# Fitting a nanobody to a hydrophobic patch among charged loops

The site posed a mixed chemical problem: a binder had to cover exposed leucine, valine and aromatic side chains while accommodating the charges and loop backbone around them. The target was a protein often found in actinomycetes clustered with signal peptidase and/or RNaseHII, possibly just one domain of it, and the binder was a nanobody. All structures and binding effects described here were computed, not measured.

Target sequence: MSAYDIEAYENEQQLELYHEYRDVVGLFNFVVETERRFYLANYADVQMHQSAAGDIYFEVVMDDVWVWDIYRPSRFVKRVRVVTFKDVNVEELNKPEIEMPPSQV

Starting nanobody: EVQLVESGGGLVQAGGSLRLSCAASGFIDDVIYMGWYRQAPGKQRVVVASISSFGYTNYPDSVKGRFTISRDNAKNTVYLQMNSLKPEDTAVYYCAKIRFGGGGLITHWGQGTQVTVSS

In silico complex, binder last:
Amino acid sequence: MSAYDIEAYENEQQLELYHEYRDVVGLFNFVVETERRFYLANYADVQMHQSAAGDIYFEVVMDDVWVWDIYRPSRFVKRVRVVTFKDVNVEELNKPEIEMPPSQV
Amino acid sequence: EVQLVESGGGLVQAGGSLRLSCAASGFIDDVIYMGWYRQAPGKQRVVVASISSFGYTNYPDSVKGRFTISRDNAKNTVYLQMNSLKPEDTAVYYCAKIRFGGGGLITHWGQGTQVTVSS
Repeated sequence: MSAYDIEAYENEQQLELYHEYRDVVGLFNFVVETERRFYLANYADVQMHQSAAGDIYFEVVMDDVWVWDIYRPSRFVKRVRVVTFKDVNVEELNKPEIEMPPSQV
Repeated sequence: EVQLVESGGGLVQAGGSLRLSCAASGFIDDVIYMGWYRQAPGKQRVVVASISSFGYTNYPDSVKGRFTISRDNAKNTVYLQMNSLKPEDTAVYYCAKIRFGGGGLITHWGQGTQVTVSS
């Protein structure tokens, strides 16, 4: 399998994942971003810790989680715990009235 | 396989309250969310409340503070308490079971119950 074939496959899967994201986003309260992944969640708790060596790190616990990952067979997970030495971004989503998800395009 | 039956709709004056019920039968252990949607004449169906299996709720701004979704797991029943009703809340209200499949949302609908709010 060539590098081009792998890239073309991944681009198509990302477009399909964006369509899924658009359909599901109204069911969640927060966006959570770590260095490695984008999540939707209904609850997020971010705790700052210090290691024995003095390094600052974050523990993130999320409930009702949708994971942006093209390689997952199912993207919804009831709970996720992440530990990272990088920054974590949590944003509350806006809540306009959301139309019935459109038929698949 | 899953059957959803709504009840509690009717005619109410503006400022009044109604409580809708949705009885679910069949297999629901894989249910991730239950929700209430509404469809006004000539408009598309829109979500007005959802509740996850953990009990987290979501509401659009148009109903937040006036509508409350709740669940009684022992009765397999979901409720929508609607307070401070306005004429623009007039619609058919649908109960929905929502789960996440490999290709996105899978939604099962009830038959709907009419809510009419008079001025």

Residues were numbered sequentially along each chain, not by an antibody scheme. At the outset, the binder's Tyr33, Asn58 and Leu105 surrounded target Leu27, and its Phe100 lay among hydrophobic side chains. Its CDR2 loop met target Asp63 and Asp64, while its framework ran along the target's Lys95 to Met100. Each mutant was made from, and compared with, the best design so far, called the template.

## The margins of CDR2 and CDR3

Gly103Thr added a side chain in CDR3, where the glycine had only grazed target Glu20. Swapping it in was predicted to leave a far weaker binder. No reliable pose emerged, so contacts could not explain the loss; perhaps the loop needed glycine's flexibility.

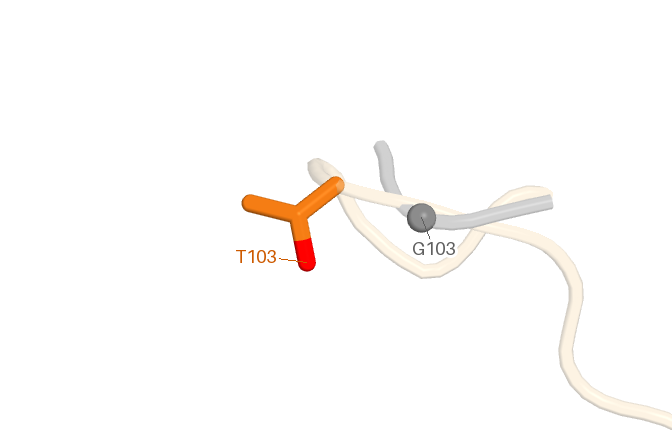
Gly103Thr, with the old side chain gray and the new one orange; target residues, blue in other close-ups, were too distant to draw. Only one of the repeated predictions is pictured each time, with dashes for its possible hydrogen bonds; some don't hold up in repeat predictions, and the text doesn't count them.

Tyr59Arg replaced a CDR2 residue in marginal contact with target Lys95. It seemed from the model to leave affinity much lower. Arginine stayed just as marginal, yet binder Phe100 lost target Val24, Phe28 and Trp66. A positive charge near the lysine may have unsettled the fit.

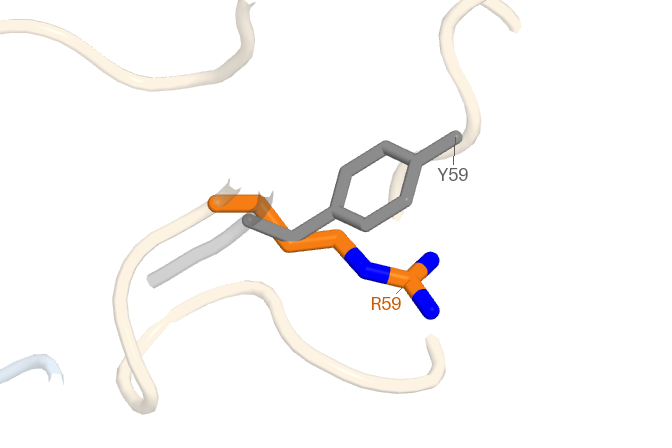
Tyr59Arg, with no target residue near enough to draw.

Tyr59Pro changed the same tyrosine at the edge of target Lys95. The computed call was binding greatly weakened relative to the template. The mutant could not be placed with confidence; proline, which restricts the backbone and lacks an amide hydrogen, may have distorted this segment.

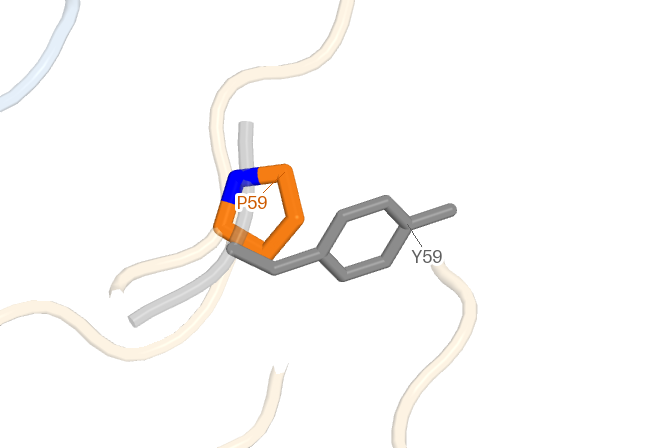
Tyr59Pro, with no target residue in drawing range.

Ser53Glu/Gly102Lys altered a CDR2 serine that brushed target Lys78 and a CDR3 glycine that skimmed target Glu20, Pro73 and Arg75. The pair was predicted to make a stronger binder, and this mutant became the template. Glu53 formed a salt bridge with target Lys78, whereas Lys102 found no lasting partner. The bridge was a plausible source of the gain, but neither mutation was tested alone.

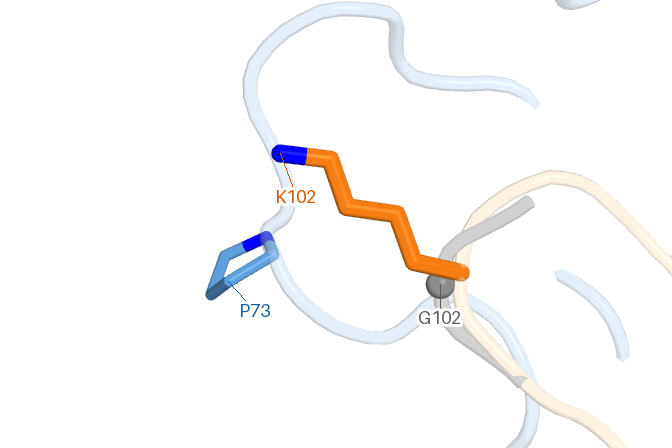
Gly102Lys beside target Pro73.

## Around target Leu27 and Asp64

Asn58Tyr enlarged a CDR2 residue that rested against target Leu27 and Phe28 and hydrogen-bonded to the Leu27 backbone and Lys95. Modelled affinity came out far lower. The ring lay on target Lys95 and the residue bonded to the backbone of target Pro96, but the binder shifted, breaking the salt bridges from its Arg38 and Glu53 to target Glu97 and Lys78. Tyrosine was probably too bulky for the asparagine's niche.

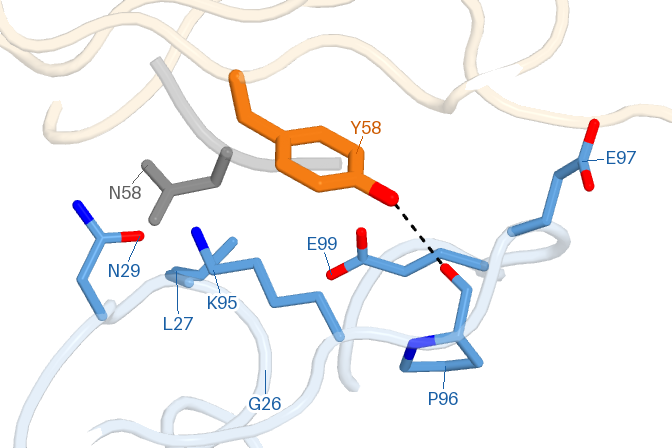
Asn58Tyr with target Leu27, Asn29, Lys95, Pro96 and Glu97.

Tyr33Phe/Tyr59Asp put an acid near target Lys95 and removed the hydroxyl from a CDR1 tyrosine that had touched target Leu27 and Phe76 and hydrogen-bonded to Asn42 and the Leu27 backbone. Predicted binding was about unchanged, and the template was kept. Phe33 nestled among target Leu27, Phe28, Asp64 and Phe76, while binder Asn58 picked up a bond to target Asn42. The ring appeared to matter more than its hydroxyl, although the mutations could have offset each other.

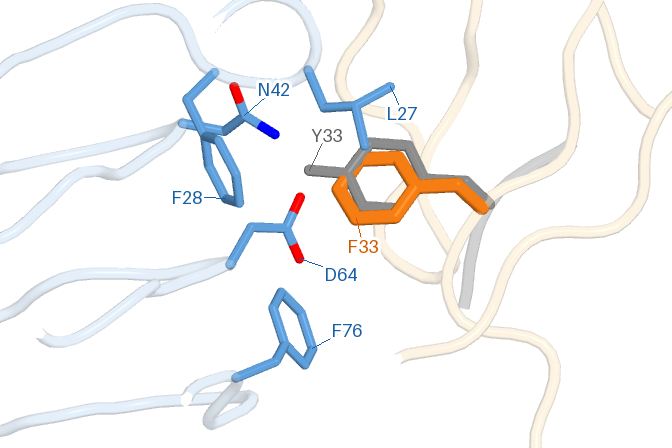
Tyr33Phe among target Leu27, Phe28, Asn42, Asp64 and Phe76.

Tyr33Arg put a flexible cation in place of that tyrosine, the partner of target Leu27, Asn42 and Phe76. The swap was expected to give a much weaker binder. Arg33 formed a salt bridge with target Asp64, but binder Glu53 ended up near the same acid and lost target Lys78. The new ion pair apparently could not repay that repulsion and the missing ring.

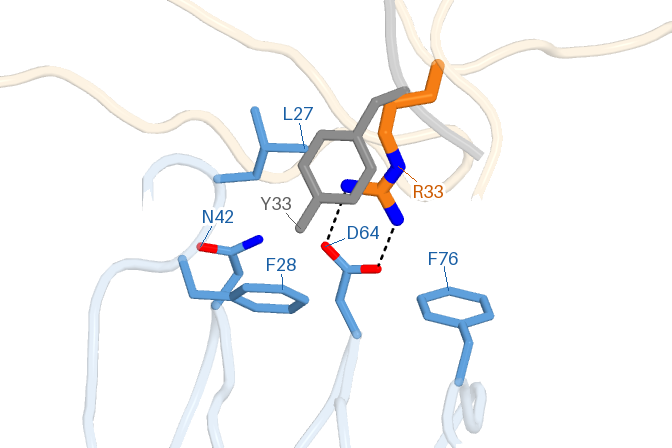
Tyr33Arg with target Leu27, Asp64 and Phe76.

Tyr33Val offered a smaller hydrophobic group where the ring had met target Leu27 and Phe76. This seemed to leave computed affinity far lower. Valine made no persistent contact, and binder Phe100 lost target Trp66. Hydrophobicity without reach was evidently insufficient.

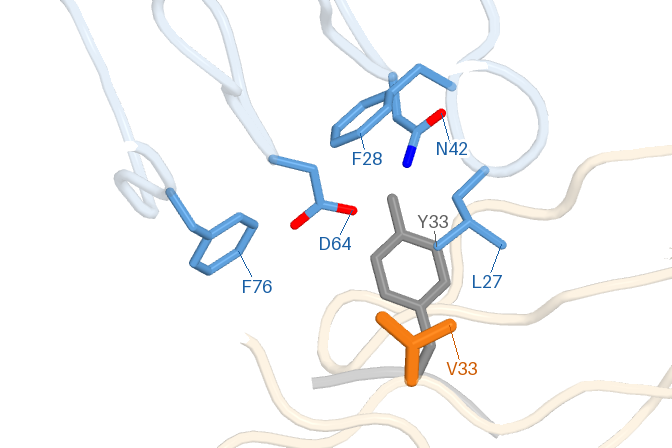
Tyr33Val with target Leu27, Phe28 and Phe76.

Phe54Ser/Asn58Tyr removed a CDR2 ring lying against target Asp63 and Lys78, along with the amide bonded to target Leu27 and Lys95. The prediction was binding sharply weakened relative to the template. No trustworthy pose was found. Asn58Tyr had already been damaging alone, so the serine's share remained unknown.

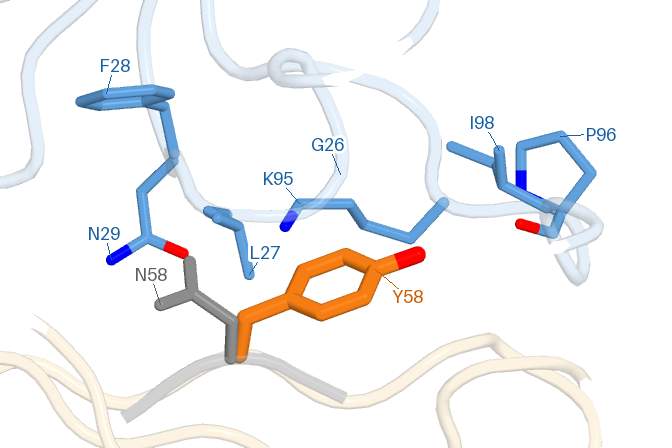
Asn58Tyr, with the mutant laid onto the earlier design's pose, near target Leu27, Phe28, Asn29 and Lys95.

Asn58Asp kept the shape of the residue linking the target's Leu27 backbone and Lys95, but made it acidic. The exchange was predicted to leave a far weaker binder. Its pose was uncertain, but chemistry suggested a cause: a carboxylate cannot donate a hydrogen bond to a backbone carbonyl as an amide can.

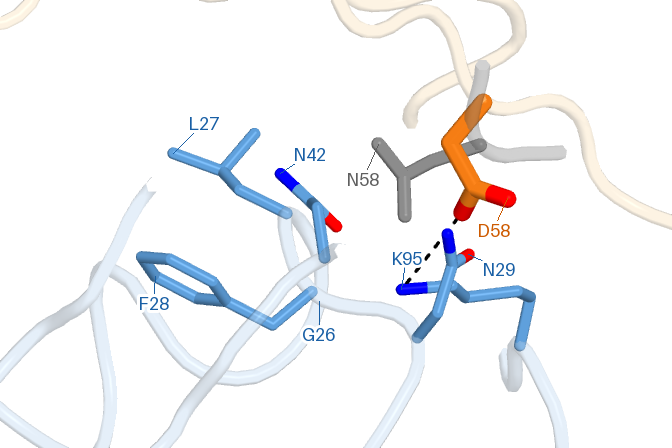
Asn58Asp with target Leu27, Asn29, Asn42 and Lys95.

Tyr33Ser retained a hydroxyl but dropped the ring that had reached target Leu27 and Phe76. Affinity appeared much lower in the model. Serine held no stable contact and the binder moved, its Asp61 losing a backbone hydrogen bond with target Lys95. Tyrosine's ring probably helped to position the whole nanobody.

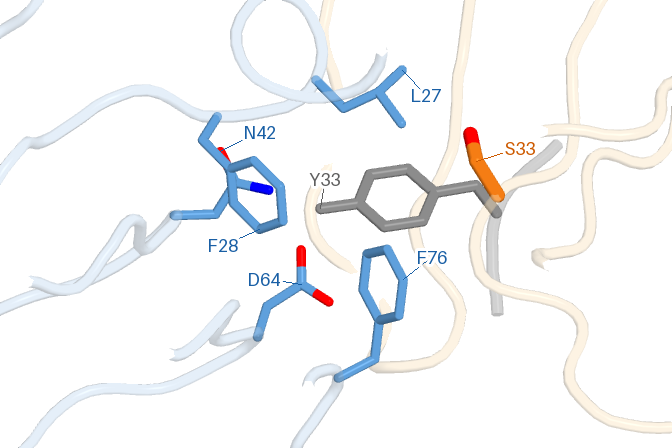
Tyr33Ser with target Leu27, Asn42 and Phe76.

Asn58His/Gly103Tyr placed rings at the asparagine bonded to target Leu27 and Lys95 and at the glycine bordering target Glu20 and Arg75. Computed binding was greatly weakened. Neither ring engaged the target consistently, and framework links to target Glu97 and Lys95 disappeared. Both positions had resisted other changes, so either could have been responsible.

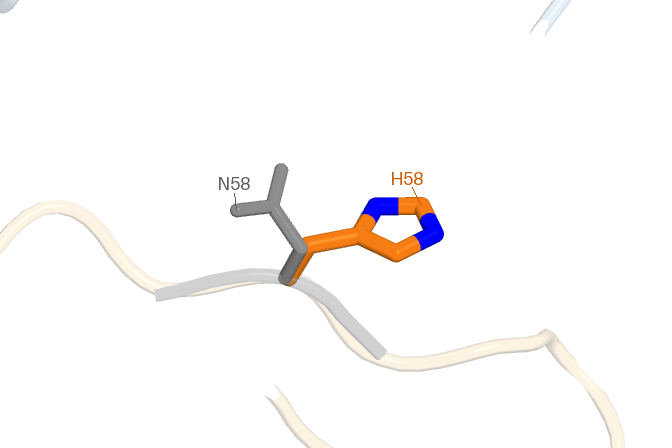
Asn58His, with the old binder laid onto the new pose and no target residue close enough to draw.

Ser52Arg lengthened a CDR2 residue that hydrogen-bonded to target Asp64. Swapping in arginine gave a far weaker predicted binder. It made a salt bridge with that aspartate and reached target Leu27 and Phe28, but the pose changed, and binder Tyr33 lost its hydrogen bonds and its contact with target Phe76. Arginine seemed to have won contacts by displacing a neighbour.

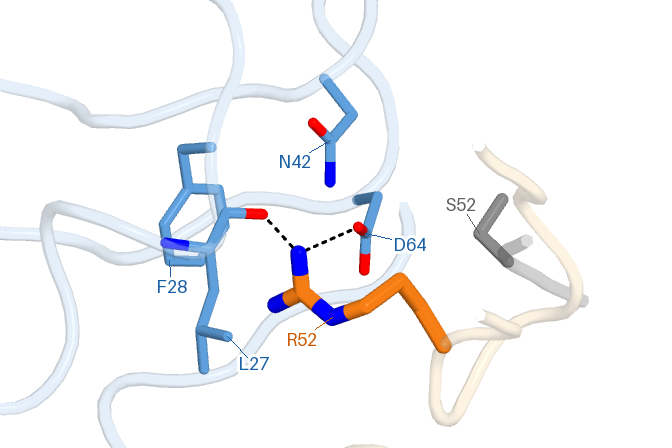
Ser52Arg with target Leu27, Phe28, Asn42 and Asp64.

Tyr33Lys/Asn58Thr replaced side chains that each hydrogen-bonded to the target's Leu27 backbone. Together they seemed to leave modelled affinity lower. Both new residues touched target Leu27 and Phe28, with Lys33 also pairing with target Asp64 and Thr58 reaching target Asn29. The backbone bonds were gone, however, as was binder Ser52's bond to the aspartate, and the new contacts presumably fell short of replacing them.

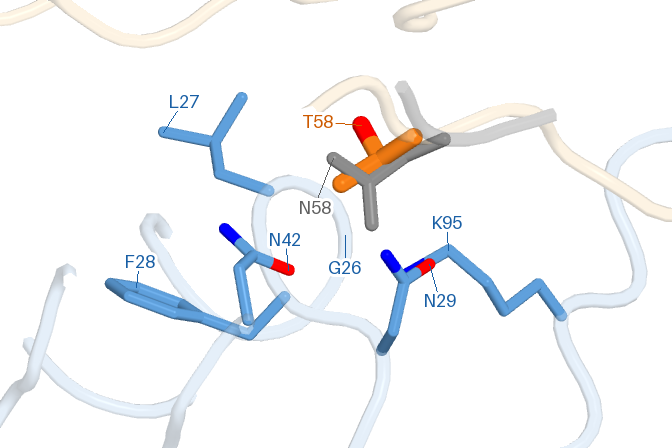
Asn58Thr with target Leu27, Phe28, Asn29 and Lys95.

## Along the CDR2 face

Phe54Gln substituted an amide for the ring lying against target Asp63 and Lys78. The computed call was improved binding, and the mutation joined Ser53Glu/Gly102Lys in the template. Gln54 hydrogen-bonded to target Asp64 and the backbone of target Lys78. This charged surface probably suited a polar partner better than a hydrophobic cover.

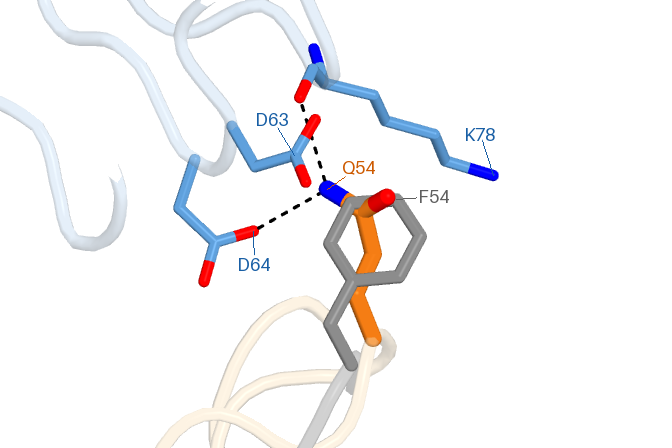
Phe54Gln with target Asp63, Asp64 and Lys78.

Asn58Tyr was then made in this template, where the asparagine touched target Leu27 and bonded to the target's Asn29, Asn42, Lys95 and Phe28 backbone. It was predicted to leave a much weaker binder. Tyrosine merely leaned on target Lys95, which binder Asp61 no longer held. The ring apparently could not stand in for the amide's network.

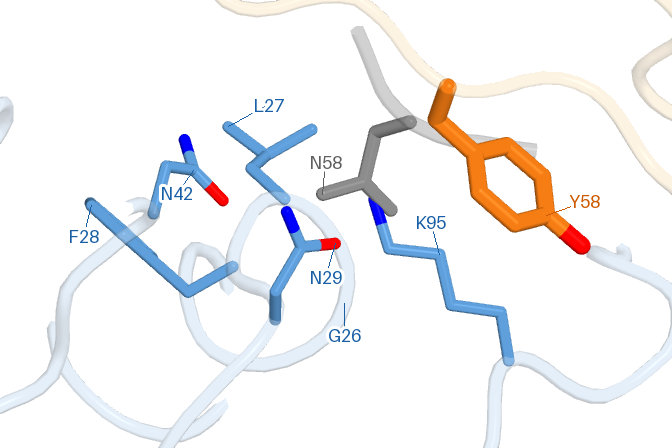
Asn58Tyr with target Phe28, Asn29, Asn42 and Lys95.

Ser50Thr added a methyl group to a CDR2 residue that scarcely reached target Leu27. Modelled affinity seemed to stay about where it was, and the template kept serine. Threonine settled against the leucine, as did binder Phe100, but binder Asn58 lost its bond to the target's Phe28 backbone. Gain and loss may have cancelled.

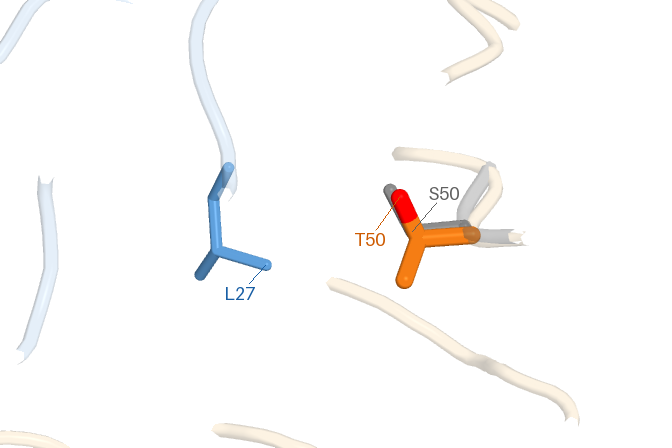
Ser50Thr beside target Leu27.

## The aromatic patch under CDR3

Phe100Tyr added a hydroxyl to the CDR3 ring seated among target Val24, Phe28, Trp66 and Phe76. Predicted binding was greatly weakened relative to the template. Of those partners, tyrosine kept only Phe76, instead hydrogen-bonding to target Glu20 and Arg75, while binder Tyr33 lost its hydrogen bonds. The hydroxyl's need for polar partners probably drew the ring out of its hydrophobic seat.

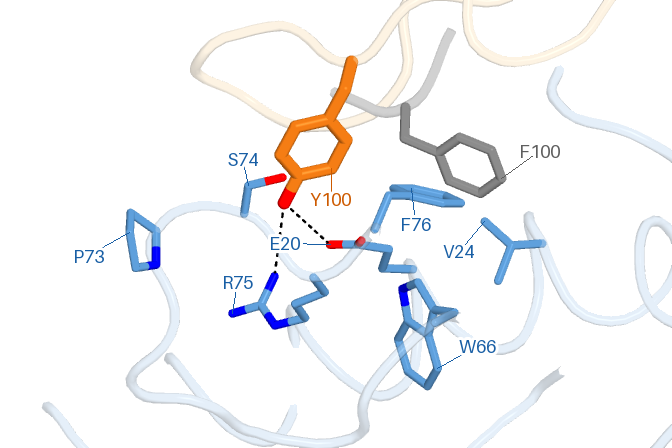
Phe100Tyr with target Glu20, Val24, Trp66, Arg75 and Phe76.

## The whole interface

The best design carried Ser53Glu/Phe54Gln/Gly102Lys. It was predicted to bind better than the starting nanobody, with moderate confidence in the modelled interface.

Final sequence: EVQLVESGGGLVQAGGSLRLSCAASGFIDDVIYMGWYRQAPGKQRVVVASISEQGYTNYPDSVKGRFTISRDNAKNTVYLQMNSLKPEDTAVYYCAKIRFGKGGLITHWGQGTQVTVSS

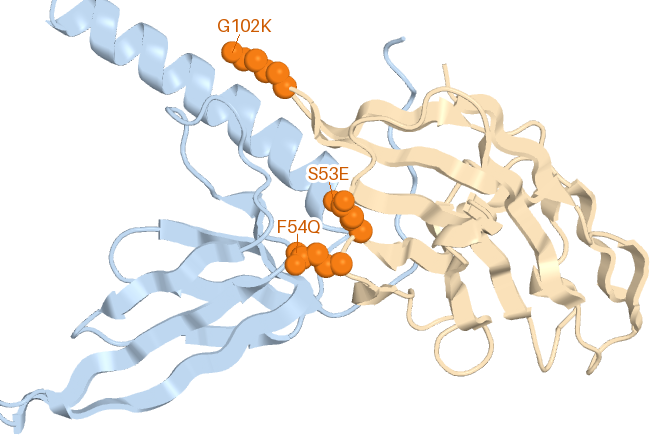
The final complex, with the target pale blue, the binder pale orange and the side chains that differed from the start as orange spheres.

The predictions favored a binder with an aromatic ring at position 33 against target Leu27 and Phe76, phenylalanine at 100 in the hydrophobic patch, and asparagine at 58 to bond with the target's loop. Toward target Asp64 and Lys78, they favored polar residues: a small serine at 52, glutamine at 54 and glutamate at 53, the last tested only alongside Lys102. Binder position 50 accepted serine or threonine.

They disfavored small or cationic residues at binder position 33, rings or an acid at 58, arginine at 52, a hydroxyl on the ring at 100, arginine or proline at 59, and threonine in place of Gly103. New salt bridges and hydrogen bonds brought no predicted benefit when they displaced the central aromatic contacts or the framework's hold on target Lys95 and Glu97.